Shaping a nanobody against a HicB-like antitoxin

The surface this nanobody covers has two main parts: an acidic helix that runs into a short loop, and a helix and tail near the end of the chain. Both belong to a HicB-like antitoxin domain-containing protein from Desulfovibrionaceae. All structures and binding changes described here are computer predictions, with no laboratory measurement behind them.

Target sequence: MRYPLLVSKDAGSSYGGILPDFPGCYPMGETLDELLDNVQDAVETWMLGEDPEIFPQPSRLEDVQRLEEADGKVLLLVEVNPDFLDSTPQRINITVPRYALGLIDKAAKASGSTRSAYLVSSALERVQPRG

Starting nanobody: QVQLQESGGGLVEAGGSLRLSCLGSGLTFLLFIMGWFRQAPGKEREFVASIKLDRGITNYADSVKGRFTISRDNAKNTVYLQMSSLKPEDTAVYYCAGRSYGGYAVWGQGTQVTVSS

Residues are numbered sequentially along each chain, without an antibody numbering scheme. At the start, the binder's Lys52 forms salt bridges with the target's Asp41 and Glu44, its Ile33 rests on Thr45 and Leu48, and its Phe29 lies against Ser121 and Glu125. Each step changes the binder and is compared with the working design, the best so far.

The first step makes Ile33His in CDR1 and Gly102Asn in CDR3, and computed binding rises sharply. His33 keeps isoleucine's contacts with the target's Thr45 and Leu48 and adds Glu44, plausibly because a polar ring suits a site that is part acidic, part hydrophobic. Asn102, like the glycine, only grazes the target. The binder's Asn59 also gains a hydrogen bond to Asp41. Neither change can be credited alone, and both enter the working design.

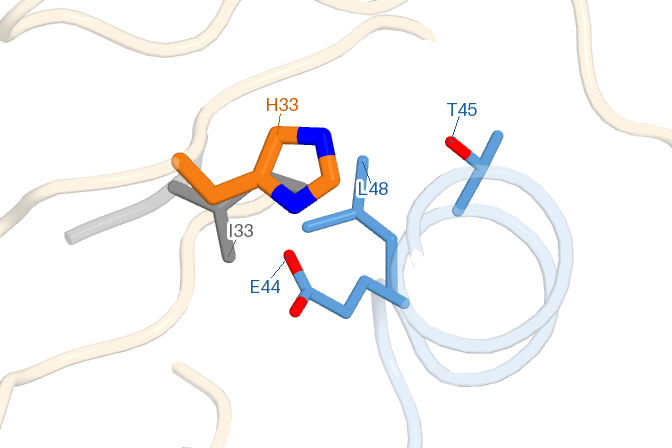
Ile33His beside target Glu44, Thr45 and Leu48, with the old side chain gray, the new one orange and target residues blue. In every panel, a dashed line is a polar contact in that particular model; the discussion ignores those that don't recur across predictions.

Next come Tyr101Trp and Tyr104Arg in CDR3, which leave computed binding about level. Position 101 skims the target with either ring. Tyr104 lay against the target's Asp51, Pro52 and Glu53, hydrogen bonding to the last; arginine forms salt bridges with both acids but leaves the proline. The exchange may be roughly even, and the working design stands.

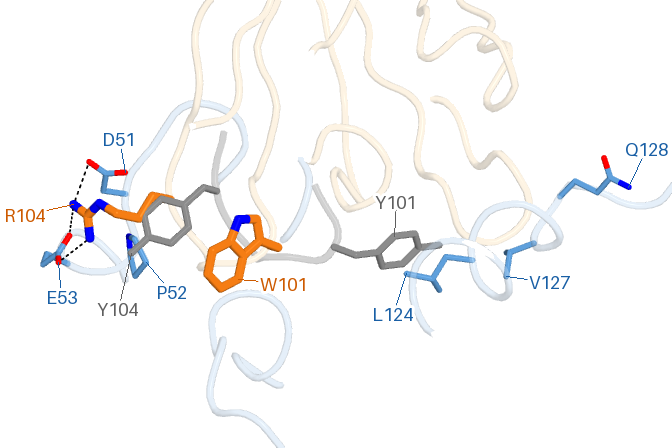
Tyr104Arg and Tyr101Trp, with target Asp51, Pro52, Glu53, Leu124, Val127 and Gln128.

With Leu31Ala and Tyr104Trp, computed binding falls steeply, and no reliable arrangement of the complex emerges. Leu31 made a backbone hydrogen bond to the target's Gln128, which alanine could also make, so that contact does not explain the fall. Tryptophan lacks the hydroxyl tyrosine can offer Glu53 and may be too bulky. The pair is dropped.

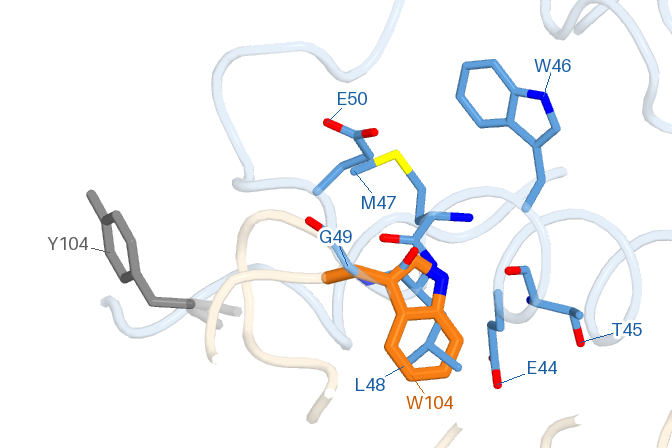
Tyr104Trp laid onto the earlier pose, with target Glu44 through Glu50.

His33Asn and Gly35Ile, both in CDR1, send computed binding far down, leaving the nanobody's placement uncertain. Asparagine may cover the target's Glu44, Thr45 and Leu48 less well than the ring did, while isoleucine adds bulk where glycine just brushed Leu48. Neither is kept.

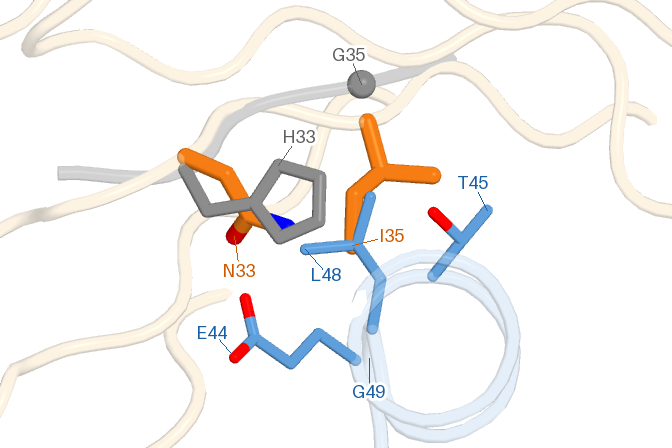
His33Asn and Gly35Ile laid onto the earlier pose, with target Glu44, Thr45, Leu48 and Gly49.

The following step pairs Phe29His with His33Leu, and computed binding goes down. Phe29 has had no stable contact since the first step, whereas His29 reaches the target's Glu125 and Arg130. Leu33, however, keeps Glu44 and Leu48 but loses Thr45. The nanobody shifts, its Asn59 releasing Asp41 and its Arg99 leaving Phe84 and Leu85. The new contacts apparently cannot repay these losses, and the variant is set aside.

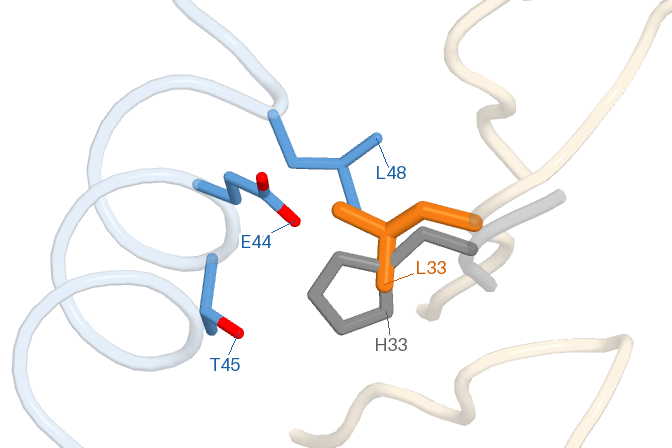
His33Leu with target Glu44, Thr45 and Leu48.

In CDR2, Asp54Gly and Asn59Arg bring a large drop in computed binding, with no dependable pose. Asp54 only skirted the target's tail, but Asn59 hydrogen bonded to Asp41 and Thr45. Despite its complementary charge, arginine may be too long to reproduce those bonds. The working design is unchanged.

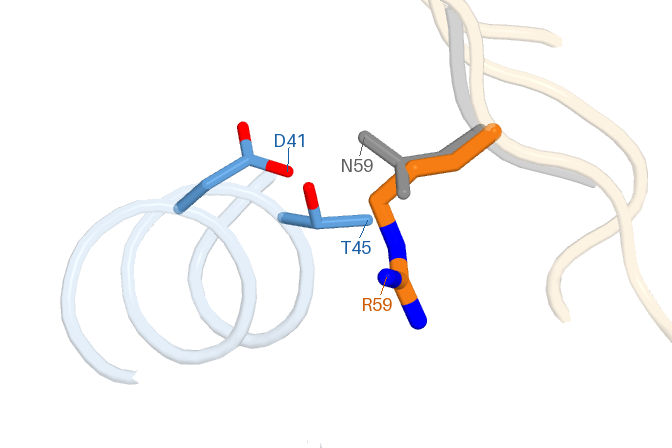
Asn59Arg laid onto the earlier pose, with target Asp41 and Thr45.

Phe29His and Tyr104Arg are now combined, and computed binding goes up. Where phenylalanine made no lasting contact, His29 lies against the target's Ser121 and Glu125, hydrogen bonds to Ser121 and makes a backbone hydrogen bond to Gln128. Arg104 gives up tyrosine's hold on Asp51, Pro52 and Glu53 without finding a steady partner. The contacts point to histidine, whose ring can both pack and hydrogen bond, though the step does not isolate it. Both changes join the working design.

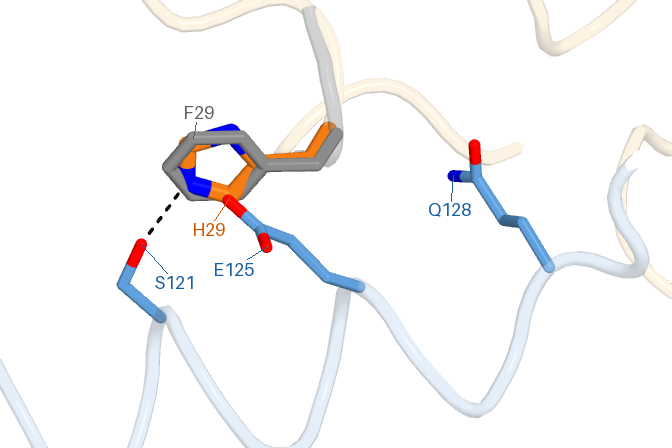
Phe29His with target Ser121, Glu125 and Gln128.

After His33Ile and Gly103Ser, computed binding is much lower and the pose unresolved. Restoring isoleucine removes the ring that spanned the target's Glu44, Thr45 and Leu48. Yet the starting design docked with isoleucine, so serine may share the blame: Gly103 hardly met Pro52 and Leu85, but its flexibility could matter to CDR3. Both are discarded.

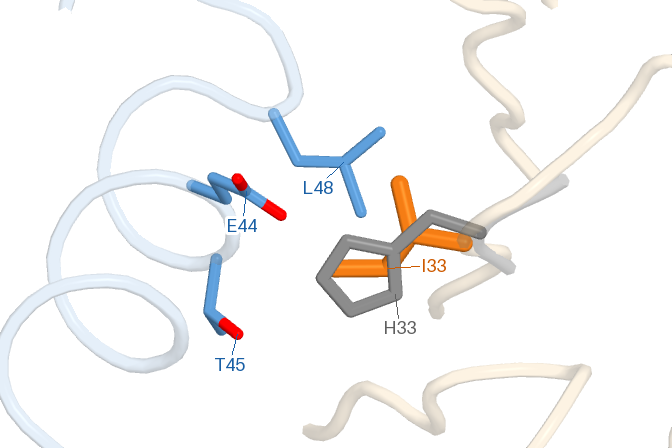
His33Ile with target Glu44, Thr45 and Leu48.

Asn59Lys with Gly98Lys lowers computed binding greatly, and no convincing complex forms. The first replaces the short amide bonded to the target's Asp41 and Thr45; the second puts a long, charged chain where glycine sat near hydrophobic Leu48. Poor fit probably outweighs any attraction to the acidic surface, and neither is retained.

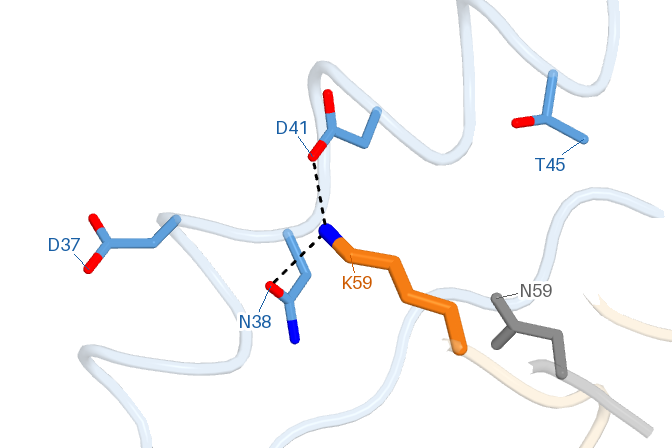
Asn59Lys with target Asp37, Asn38, Asp41 and Thr45.

Computed binding under Lys52Gln and Arg99Leu plunges, leaving no trustworthy pose. Neutral glutamine cannot form Lys52's salt bridges to the target's Asp41 and Glu44. Leucine might still touch Leu85, as Arg99 did, but its side chain cannot hydrogen bond to the backbone of Met47 and Glu50. Either loss could be responsible, and both original residues stay.

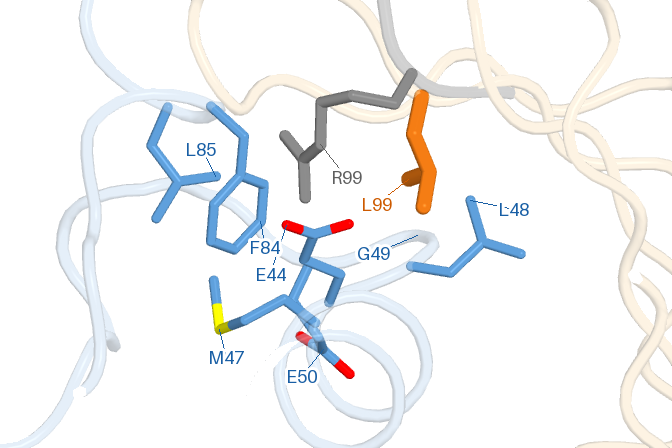
Arg99Leu laid onto the earlier pose, with target Glu44, Met47 through Glu50, Phe84 and Leu85.

The next changes are His29Phe and Asp54Gly, and computed binding declines. Phenylalanine merely grazes the target's Ser121, without histidine's hydrogen bonds, and glycine loses aspartate's contact with Val127. The nanobody moves, and its Leu31, Leu53 and Asn74 lose contacts with Gln128 and Pro129. A new salt bridge from Arg104 to the target's Asp51 seems not to compensate, so the working design remains.

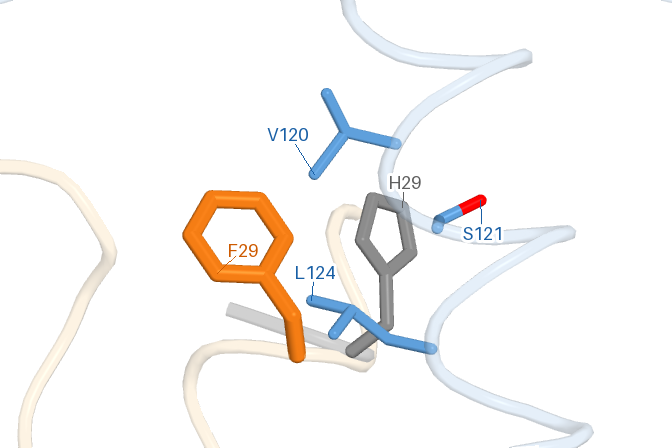
His29Phe, with the old binder laid onto the new pose beside target Val120, Ser121 and Leu124.

His29Val with Asp54Leu also takes computed binding down. Leu54 preserves the contact with the target's Val127, but valine scarcely reaches Ser121 and Glu125, and the binder's Leu53 and Asn74 again release the tail. Arg104 gains salt bridges to Asp51 and Glu53, yet the variant is not adopted. This step and the previous one suggest that His29 helps secure the tail, although both also alter position 54.

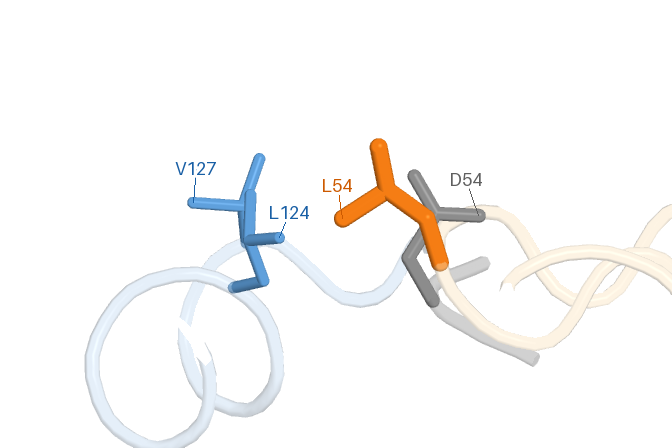
Asp54Leu, with the old binder laid onto the new pose beside target Leu124 and Val127.

Leu53Asn and Tyr101Ser produce a steep fall in computed binding and no settled pose. Leu53 rested on the target's Gln128, and in the current working design Tyr101 covers Leu124. The more polar asparagine and much smaller serine probably bury these surfaces poorly. Neither is carried forward.

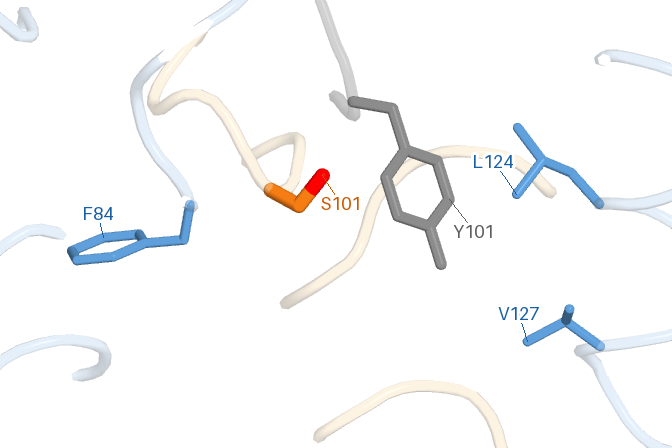
Tyr101Ser laid onto the earlier pose, with target Phe84, Leu124 and Val127.

With Leu31Gly and Lys52Arg, computed binding goes down. Arginine keeps lysine's salt bridge to the target's Asp41 but loses the one to Glu44, suggesting that geometry matters as well as charge. Gly31 lacks the backbone hydrogen bond to Gln128 and only brushes Glu44. The binder's His33 also leaves Leu48, and its Tyr101 leaves Leu124. The pair is rejected.

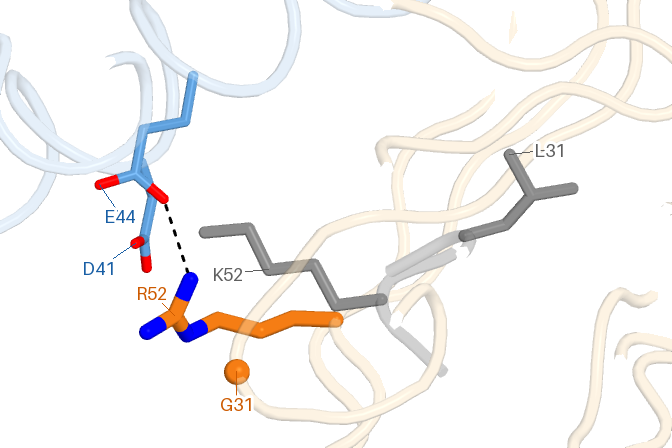
Lys52Arg and Leu31Gly with target Asp41 and Glu44.

Lys52Tyr and Arg99Lys follow, and computed binding drops a long way, with no credible placement. Tyrosine has no positive charge for the target's Asp41 and Glu44. Lysine keeps the charge at 99 but lacks arginine's broad guanidinium group, which may be needed to span the backbone of Met47 and Glu50. The working design stays.

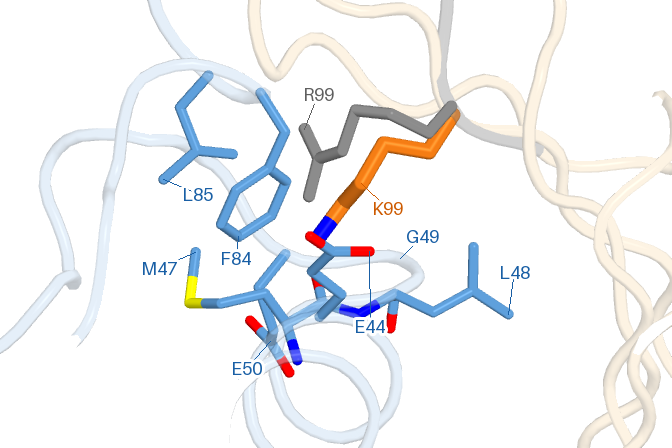
Arg99Lys laid onto the earlier pose, with target Glu44, Met47 through Glu50, Phe84 and Leu85.

When Gly35Tyr accompanies Arg99Lys, computed binding is far lower and the pose again undetermined. Lys52 is intact here, but the arginine that bonded to the target's loop is gone, and a large ring may crowd the space glycine left near Leu48. The two effects cannot be separated, and neither change is kept.

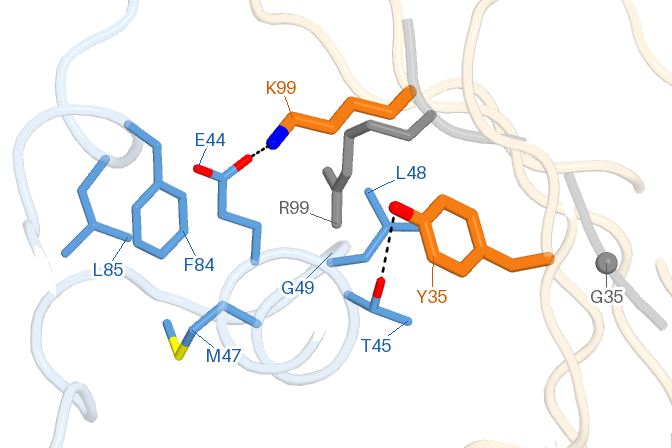
Arg99Lys and Gly35Tyr laid onto the earlier pose, with target Glu44, Thr45, Met47, Leu48, Gly49, Phe84 and Leu85.

The best design overall therefore carries Phe29His, Ile33His, Gly102Asn and Tyr104Arg. Its computed binding is far above that of the start, though the predicted interface is only moderately certain.

Final nanobody: QVQLQESGGGLVEAGGSLRLSCLGSGLTHLLFHMGWFRQAPGKEREFVASIKLDRGITNYADSVKGRFTISRDNAKNTVYLQMSSLKPEDTAVYYCAGRSYNGRAVWGQGTQVTVSS

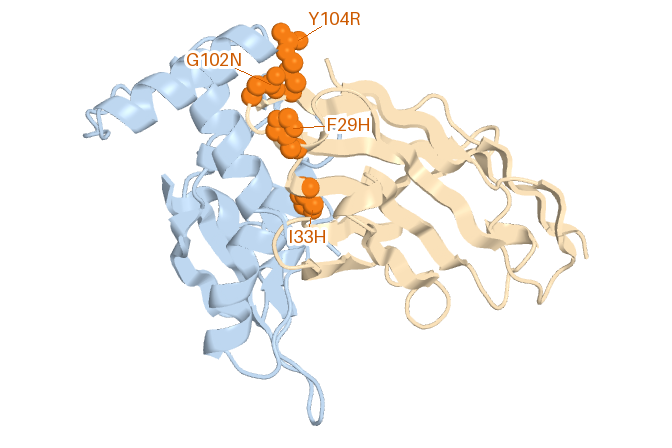
The final complex, with the target pale blue, the binder pale orange and side chains that differ from the start as orange spheres.

Because changes came in pairs, the preference at any one position is an inference. On the acidic helix, the predictions favor lysine at binder position 52 for the target's Asp41 and Glu44, a short amide at 59 for Asp41 and Thr45, and histidine at 33 across Glu44, Thr45 and Leu48. They favor arginine at 99 for the backbone of the adjoining loop. Near the target's tail they favor a hydrogen-bonding histidine at 29 against Ser121 and Glu125, leucines at 31 and 53 beside Gln128, and an aromatic ring at 101 over Leu124. They argue against bulk at glycines 35 and 98, long basic residues at 59, and swaps between lysine and arginine at 52 or 99. On this surface, positive charge appears useful only where the side chain also fits.